Substitutions in a minibinder against an N-acetyltransferase domain-containing protein

The target was an N-acetyltransferase domain-containing protein from Pseudomonadota, possibly a single domain of it, and the binder was an 82-residue miniprotein. All structures and outcomes here were computed, and none was confirmed by experiment.

Target sequence: MIDIRPARFDDYPRIISYDVFLGDRRLDIQRGELYVCDTENSSAVGYMKITRNQFLDWPLLAALCVDTKFRRRGFGTALLNHAQGLETAIRMYLSTETGNKAMLRLLEKAGAQRIGYLDKLNLNDERELFFRLK

Starting design: MIKAKREGGKKIVEVDTSNPEFKEFVKKIAENLKKNPNVTVEFGENKITFSVESSEDAEELLVILLIYLYWYSRGRRIRFEV

Predicted complex (target, then binder):
Amino acid sequence: MIDIRPARFDDYPRIISYDVFLGDRRLDIQRGELYVCDTENSSAVGYMKITRNQFLDWPLLAALCVDTKFRRRGFGTALLNHAQGLETAIRMYLSTETGNKAMLRLLEKAGAQRIGYLDKLNLNDERELFFRLK
Amino acid sequence: MIKAKREGGKKIVEVDTSNPEFKEFVKKIAENLKKNPNVTVEFGENKITFSVESSEDAEELLVILLIYLYWYSRGRRIRFEV
């Protein structure tokens, strides 16, 4: 059983134990941008960040991070499915580089639509792919 | 700095290009985006302005620009670990 809910400040110590991304998760929680997934036995084993009001009225799925111990067990899928049902906007966007094969597989299974790309925008010359999640 | 706004039926993105290296970078993006006839690009000395009429496809091009510039300002890190 996977449950998705808004993050609380109590989740912060658990989240930072596996978080590898820039930014301050406490600010994300304060702004209501962070969602976590729970199991029956463990809280906040992964999170996603949805940033609003910066992209012509449509939200961006800005980050999704699952604890290493819980990867490849459906938590990424559960978060992505929740994001698709959470926003009332007709669109949600994200981007990722071509080297992120795990995320690309997840997006394919979720039916995300590839909408474009930009070359030579990443430091390692990887192509940045852009998607519409819904 | 980047400013996005809606004016009438248009969506507008203004990019501060005072930094010369950044200006050349944004110009490369601008050359790709202006291939779409619904996208207008205005090149100023210290500002590049993108505008589109309310067209679904043209608006998505501006969203792509905004997402990229959002990540440019934050560094290019892996954003998804699944």

The starting design laid its second helix across the target's sheet and neighboring loops. Binder L62, V63, I64, L66, I67, Y68, Y70 and W71 covered a largely hydrophobic surface that included target F55, L56, L60, Y93, L118 and F130, while binder E56 and E60 paired with target R91 and R132. From the first helix, binder F25 and I29 rested against target L121. The binder's tail, R79 to V82, made backbone hydrogen bonds with target L64 and V66 and reached a helix at target M103. Each candidate was made from, and compared with, the best design up to that point, called the parent sequence.

E56->P + I78->R was expected to improve binding. In the second helix, binder E56 had formed salt bridges with target R91 and R132. Proline gave these up, but neighboring binder D57 gained one with target R91. In the tail, position 78 only grazed the target with either side chain. Proline often suits the start of a helix and may have steadied this one, though neither substitution was tested alone. Both entered the parent sequence.

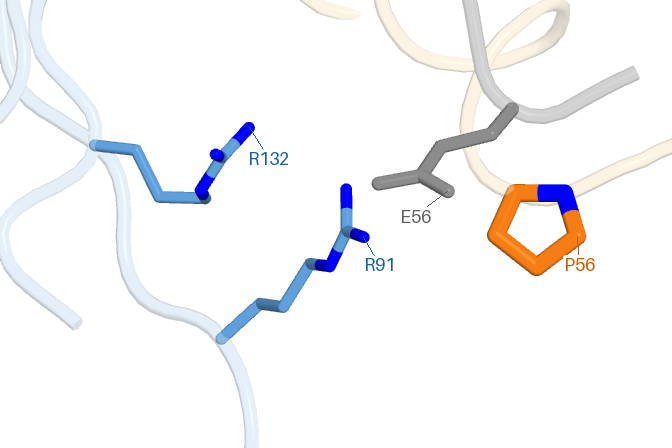
E56->P near target R91 and R132, with the old side chain in gray, the new one in orange and the target's residues in blue. The close-ups each come from a single predicted structure, whose polar contacts are dashed; the text counts only contacts that most of the models share.

According to the prediction, Y70->D + R76->L made the binder much worse at holding the target. No reliable bound arrangement emerged. Binder Y70, on the second helix, had lain against target F55 and L60, while loop residue R76 had only brushed target E97. A short, charged aspartate would suit that hydrophobic patch poorly, but the two effects could not be separated. The parent sequence was kept.

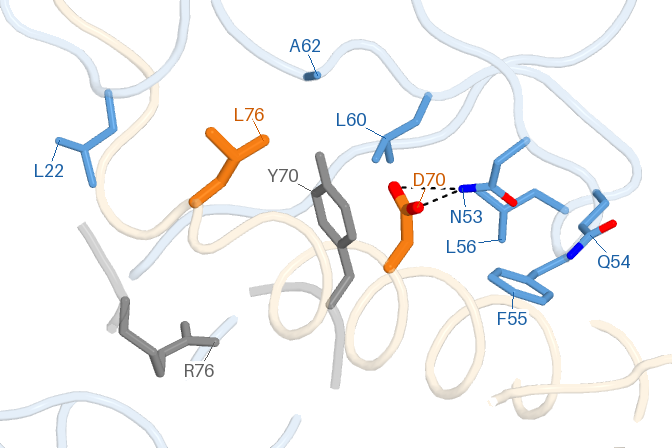
Y70->D + R76->L, shown with target residues including L22, F55, L56 and L60.

W71->R was predicted to be an affinity-neutral change. Late in the second helix, the tryptophan had rested on target A62. Arginine instead formed a hydrogen bond with target S95 and a salt bridge with target E128. Hydrophobic contacts from binder L62, V63 and I64 were lost while others appeared, so gains and losses may have cancelled. The substitution was not adopted.

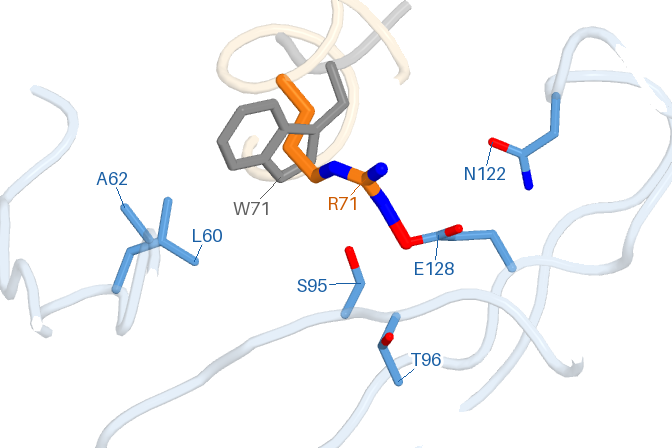
W71->R with target residues including A62, S95 and E128.

V63->L left the design a far weaker binder in the prediction, with no dependable placement on the target. From the middle of the second helix, the valine had fitted against target F55, L56 and Y93. Leucine is also hydrophobic but reaches farther, which suggested a site with little spare room. Valine stayed.

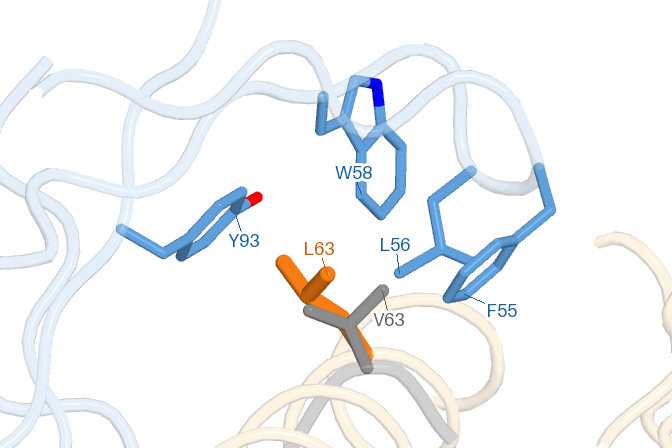
V63->L among target F55, L56, W58 and Y93.

V63->N + Y72->R was expected to weaken binding severely, and the complex could not be modelled with confidence. Binder Y72 had made only glancing contact with target L121, whereas asparagine at 63 put a polar amide into a hydrophobic site. Together with the leucine result, this was consistent with a need for a small nonpolar residue at 63, although Y72->R may have contributed. Neither was kept.

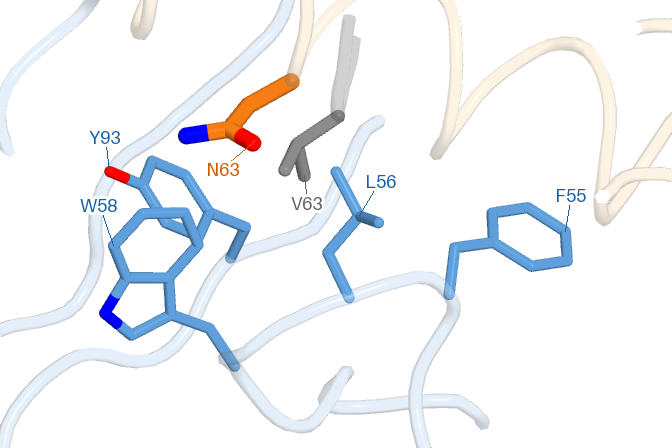
V63->N with target F55, L56, W58 and Y93.

According to the prediction, Y70->F + R79->N made the binder worse at holding the target. Phenylalanine stayed against target F55 but lost target L60. In the tail, asparagine preserved the backbone pairing with target L64 and picked up target A62 and A63, but lacked the arginine's salt bridge to target E128 and its hydrogen bond to the backbone of target S95. Either set of losses could have been responsible, and the pair was set aside.

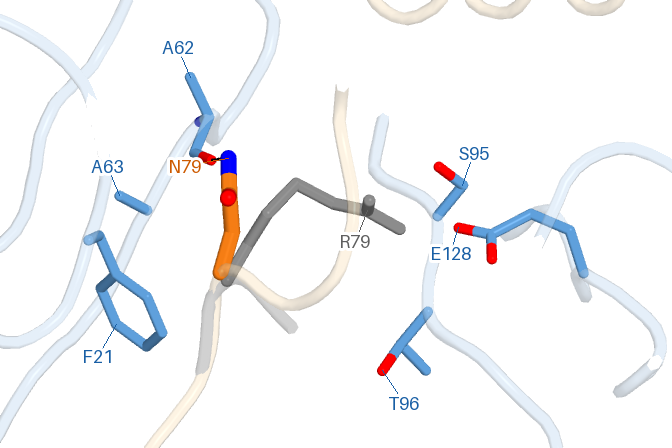
R79->N with target residues including A62, A63, S95 and E128.

N32->Q was predicted to be a strongly affinity-enhancing change. On the first helix, the asparagine had made no lasting contact with the target. Glutamine lay against target L118 and D119 and formed a hydrogen bond with the backbone of the latter. Binder R76 also gained a hydrogen bond to the backbone of target L121. One extra methylene apparently let the same amide group span the gap. Q32 joined the parent sequence.

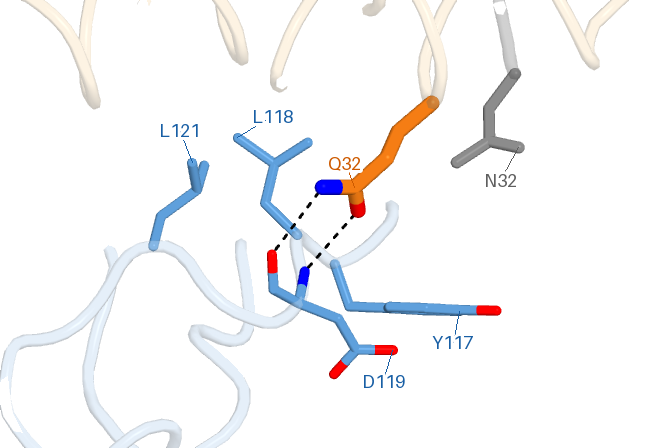
N32->Q beside target Y117, L118, D119 and L121.

Y70->L left the design a much weaker binder by prediction, and no trustworthy complex was obtained. In this parent sequence, the tyrosine had contacted target T51 and L60. Hydrophobic character alone was evidently not enough. Of the replacements tried here, only phenylalanine had retained a credible complex, hinting that the ring mattered, though that candidate also fell short. Tyrosine was retained.

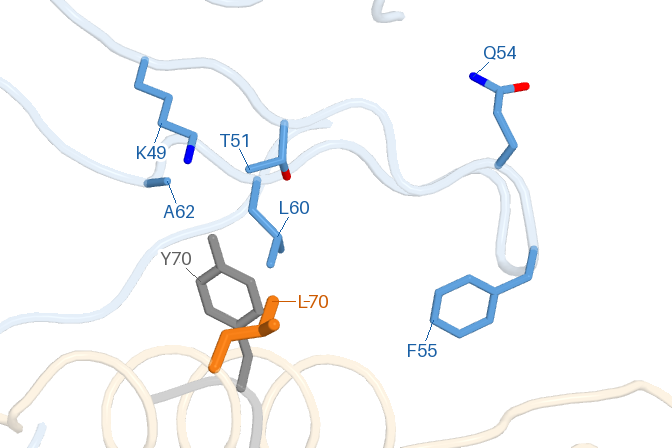
Y70->L with target residues including T51, F55 and L60.

I67->L was expected to weaken binding sharply. The predicted complex became unreliable. At the center of the second helix, the isoleucine had nestled against target L60, Y93 and F130. Leucine has the same size and differs in where it branches, so this site probably selected for shape. The candidate was dropped.

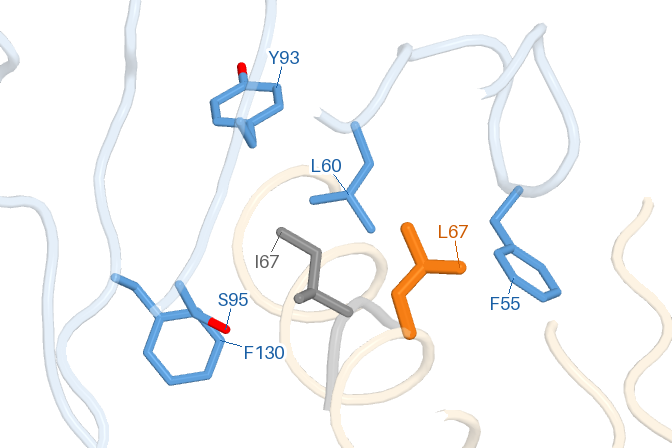
I67->L among target residues including L60, Y93 and F130.

According to the prediction, F80->G made the binder worse at holding the target. The phenylalanine had sat among target L61, A63, L64, L94, T96 and M103, with its backbone hydrogen-bonded to target N100. Glycine kept no persistent contact, and binder K28 and I29 also lost touch with target L121. Emptying the pocket and loosening the tail likely outweighed the new hydrogen bonds from binder Y68 to the target backbone. F80 stayed.

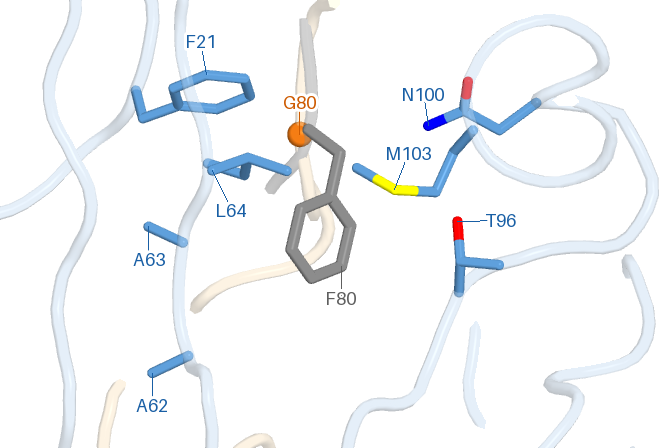
F80->G with target residues including A63, L64, T96, N100 and M103.

L33->M was modelled as a strongly affinity-reducing change. This first-helix leucine had only skimmed target L118, and methionine made no consistent contact. Binder I29 lost its contact with target L118, and binder Y68 lost a hydrogen bond to target N122. The direct contacts did not explain so large an effect, though the leucine may have helped position its neighbors. The parent sequence was unchanged.

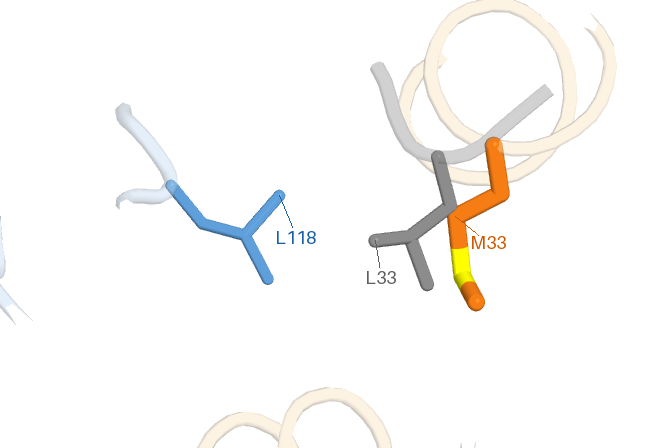
L33->M near target L118.

I29->D left the design a far weaker binder in the prediction. The isoleucine had rested on target L118 and L121, while aspartate scarcely reached the former. Along the same helix, binder F25 and K28 lost contact with target L121, and Q32 with target L118. A charge facing these leucines seemed to loosen the first helix's whole grip. It was not carried forward.

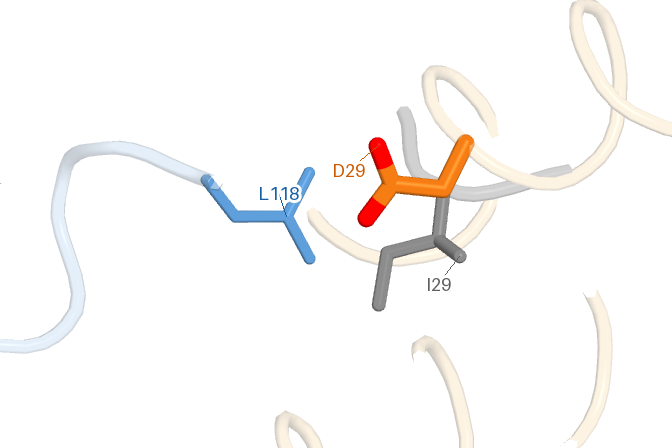
I29->D near target L118, with the old binder laid onto the new pose.

W71->R, now in the parent sequence carrying Q32, was expected to improve binding. The tryptophan had contacted target A62 and hydrogen-bonded to target S95. Arginine formed salt bridges with both target E97 and E128 and a hydrogen bond with target N122, while binder Y70 took up the contact with target A62. The earlier neutral attempt had lacked the E97 and N122 links and had shed hydrophobic contacts, so Q32 may have favored a seating in which the arginine could use this acidic patch fully. R71 entered the parent sequence.

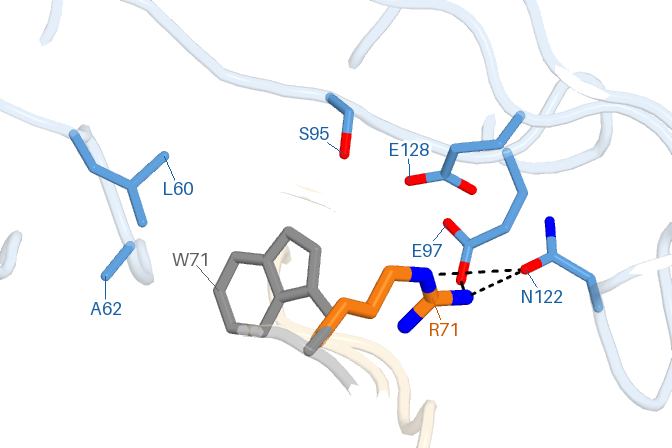
W71->R with target residues including E97, N122 and E128.

According to the prediction, I64->L + R79->L made the binder much worse at holding the target. On the second helix, leucine at 64 kept target I115 and F130 but lost target G116 and L118. Leucine at 79 kept only the backbone pairing with target L64, giving up salt bridges with target E97 and E128 and hydrogen bonds to target S95. Binder R78 gained a salt bridge with target E97, apparently without making up the loss. Both candidates lacking R79 had fared worse, but each carried another substitution. Neither leucine was kept.

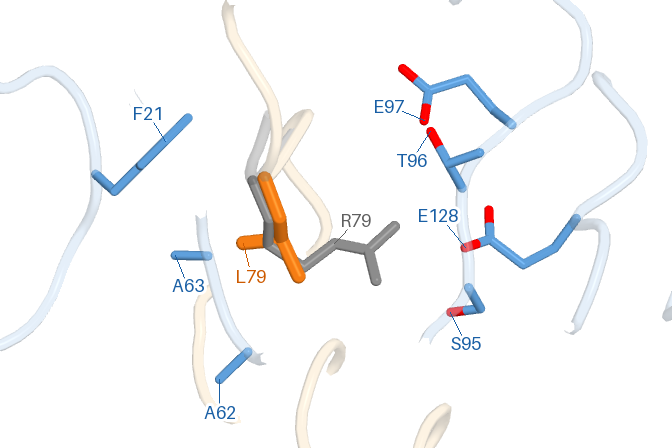
R79->L with target residues including S95, E97 and E128.

E59->K was predicted to be a strongly affinity-reducing change. No convincing bound structure resulted. Binder E59, early in the second helix, had sat close to the like charge of target D57, so lysine might have seemed the better partner. The contacts did not explain the outcome. Glutamate stayed.

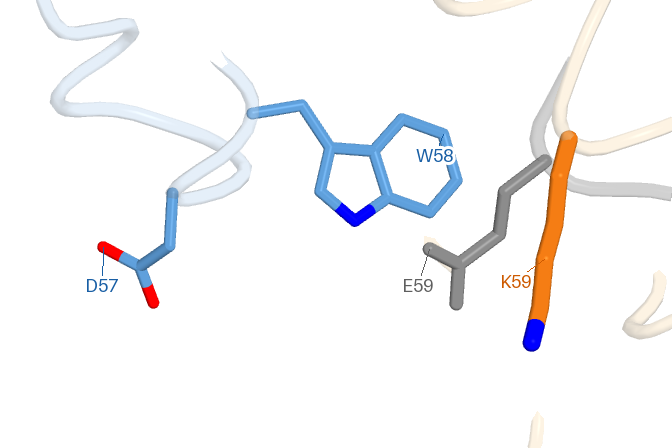
E59->K near target D57 and W58.

A4->S left the design about an equally good binder, as modelled. Both residues, on the binder's first strand, only brushed target F55, and the added hydroxyl found no partner on the target. Binder V63 lost its contact with target L56 at no evident cost. Position 4 appeared peripheral, and alanine was kept.

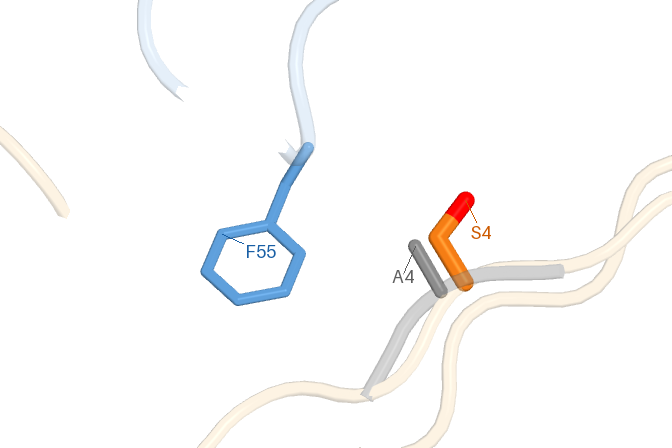
A4->S beside target F55.

Y68->F was expected to weaken binding greatly. From the second helix, the ring still lay against target L118, L121 and F130. However, the hydrogen bonds to target N122 and to the backbone of target L121 and N122 disappeared, as did the contact with target E128. Since only a hydroxyl was removed, that group probably fastened the binder to this target loop. Tyrosine remained.

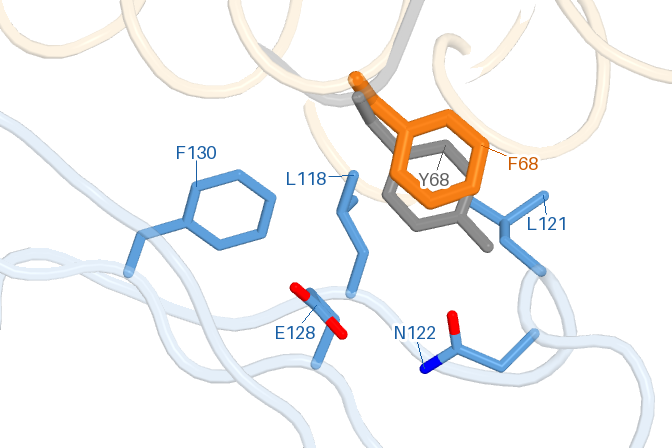
Y68->F with target L118, L121, N122, E128 and F130.

According to the prediction, E60->W + E81->D made the binder far worse at holding the target, and its position became uncertain. Binder E60, on the second helix, had formed salt bridges with target R91 and R132 and a hydrogen bond with target Y93. In the tail, binder E81 had lain against target F21 and paired with target R71. Tryptophan would replace a charge with bulk, and aspartate would shorten the other's reach, but their shares of the loss were unknown. Both were rejected.

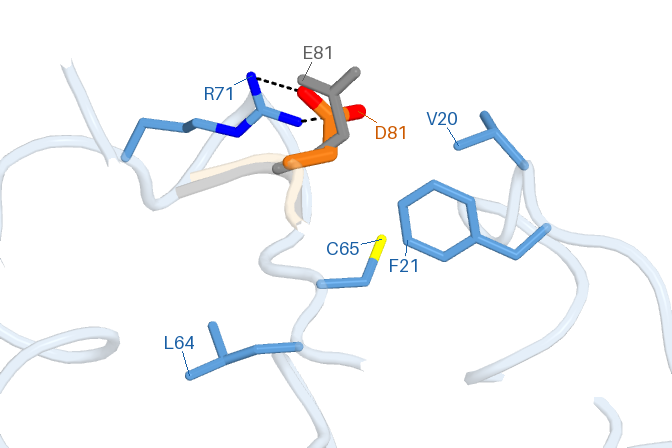
E81->D with target residues including F21, L64 and R71.

The best design overall carried N32->Q + E56->P + W71->R + I78->R. It was predicted to bind far better than the starting design, with a confidently modelled interface.

Final design: MIKAKREGGKKIVEVDTSNPEFKEFVKKIAEQLKKNPNVTVEFGENKITFSVESSPDAEELLVILLIYLYRYSRGRRRRFEV

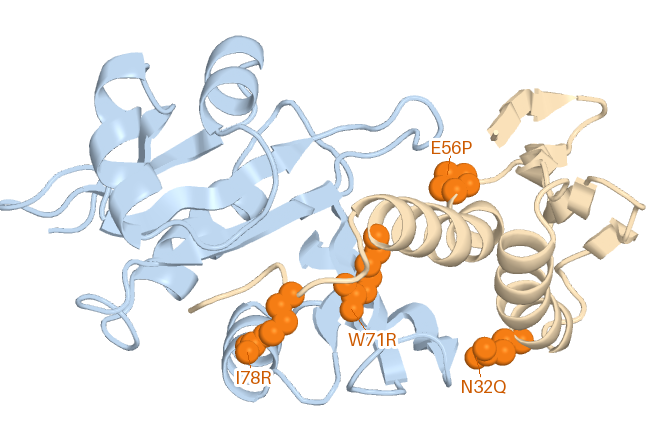
The whole final complex, with the target in pale blue, the binder in pale orange and the side chains that differ from the start as orange spheres.

Against this target, the predictions favored a closely fitted hydrophobic core on the binder's second helix: compact, beta-branched V63 and I67 against target L56, L60, Y93 and F130, with tyrosine at 70 beside them. Along the target's stretch from L118 to N122, they favored hydrophobic binder I29, the long amide of Q32 and the hydroxyl of Y68. In the tail, they favored the large nonpolar F80 in the pocket around target L64 and M103.

Around that core, the favored design matched the target's charges. Binder R71 faced target E97 and E128, a benefit seen only with Q32 present. Binder R79 shared that acidic patch, E60 met target R91 and R132, and E81 met target R71. Support for these last residues, as for binder I64, P56 and R78, came only from paired substitutions. The predictions argued against leucine at binder positions 63, 67 or 70, a negative charge at 29, and removal of the Y68 hydroxyl or the F80 side chain. They also disfavored L33->M and E59->K, for reasons the contacts left unclear.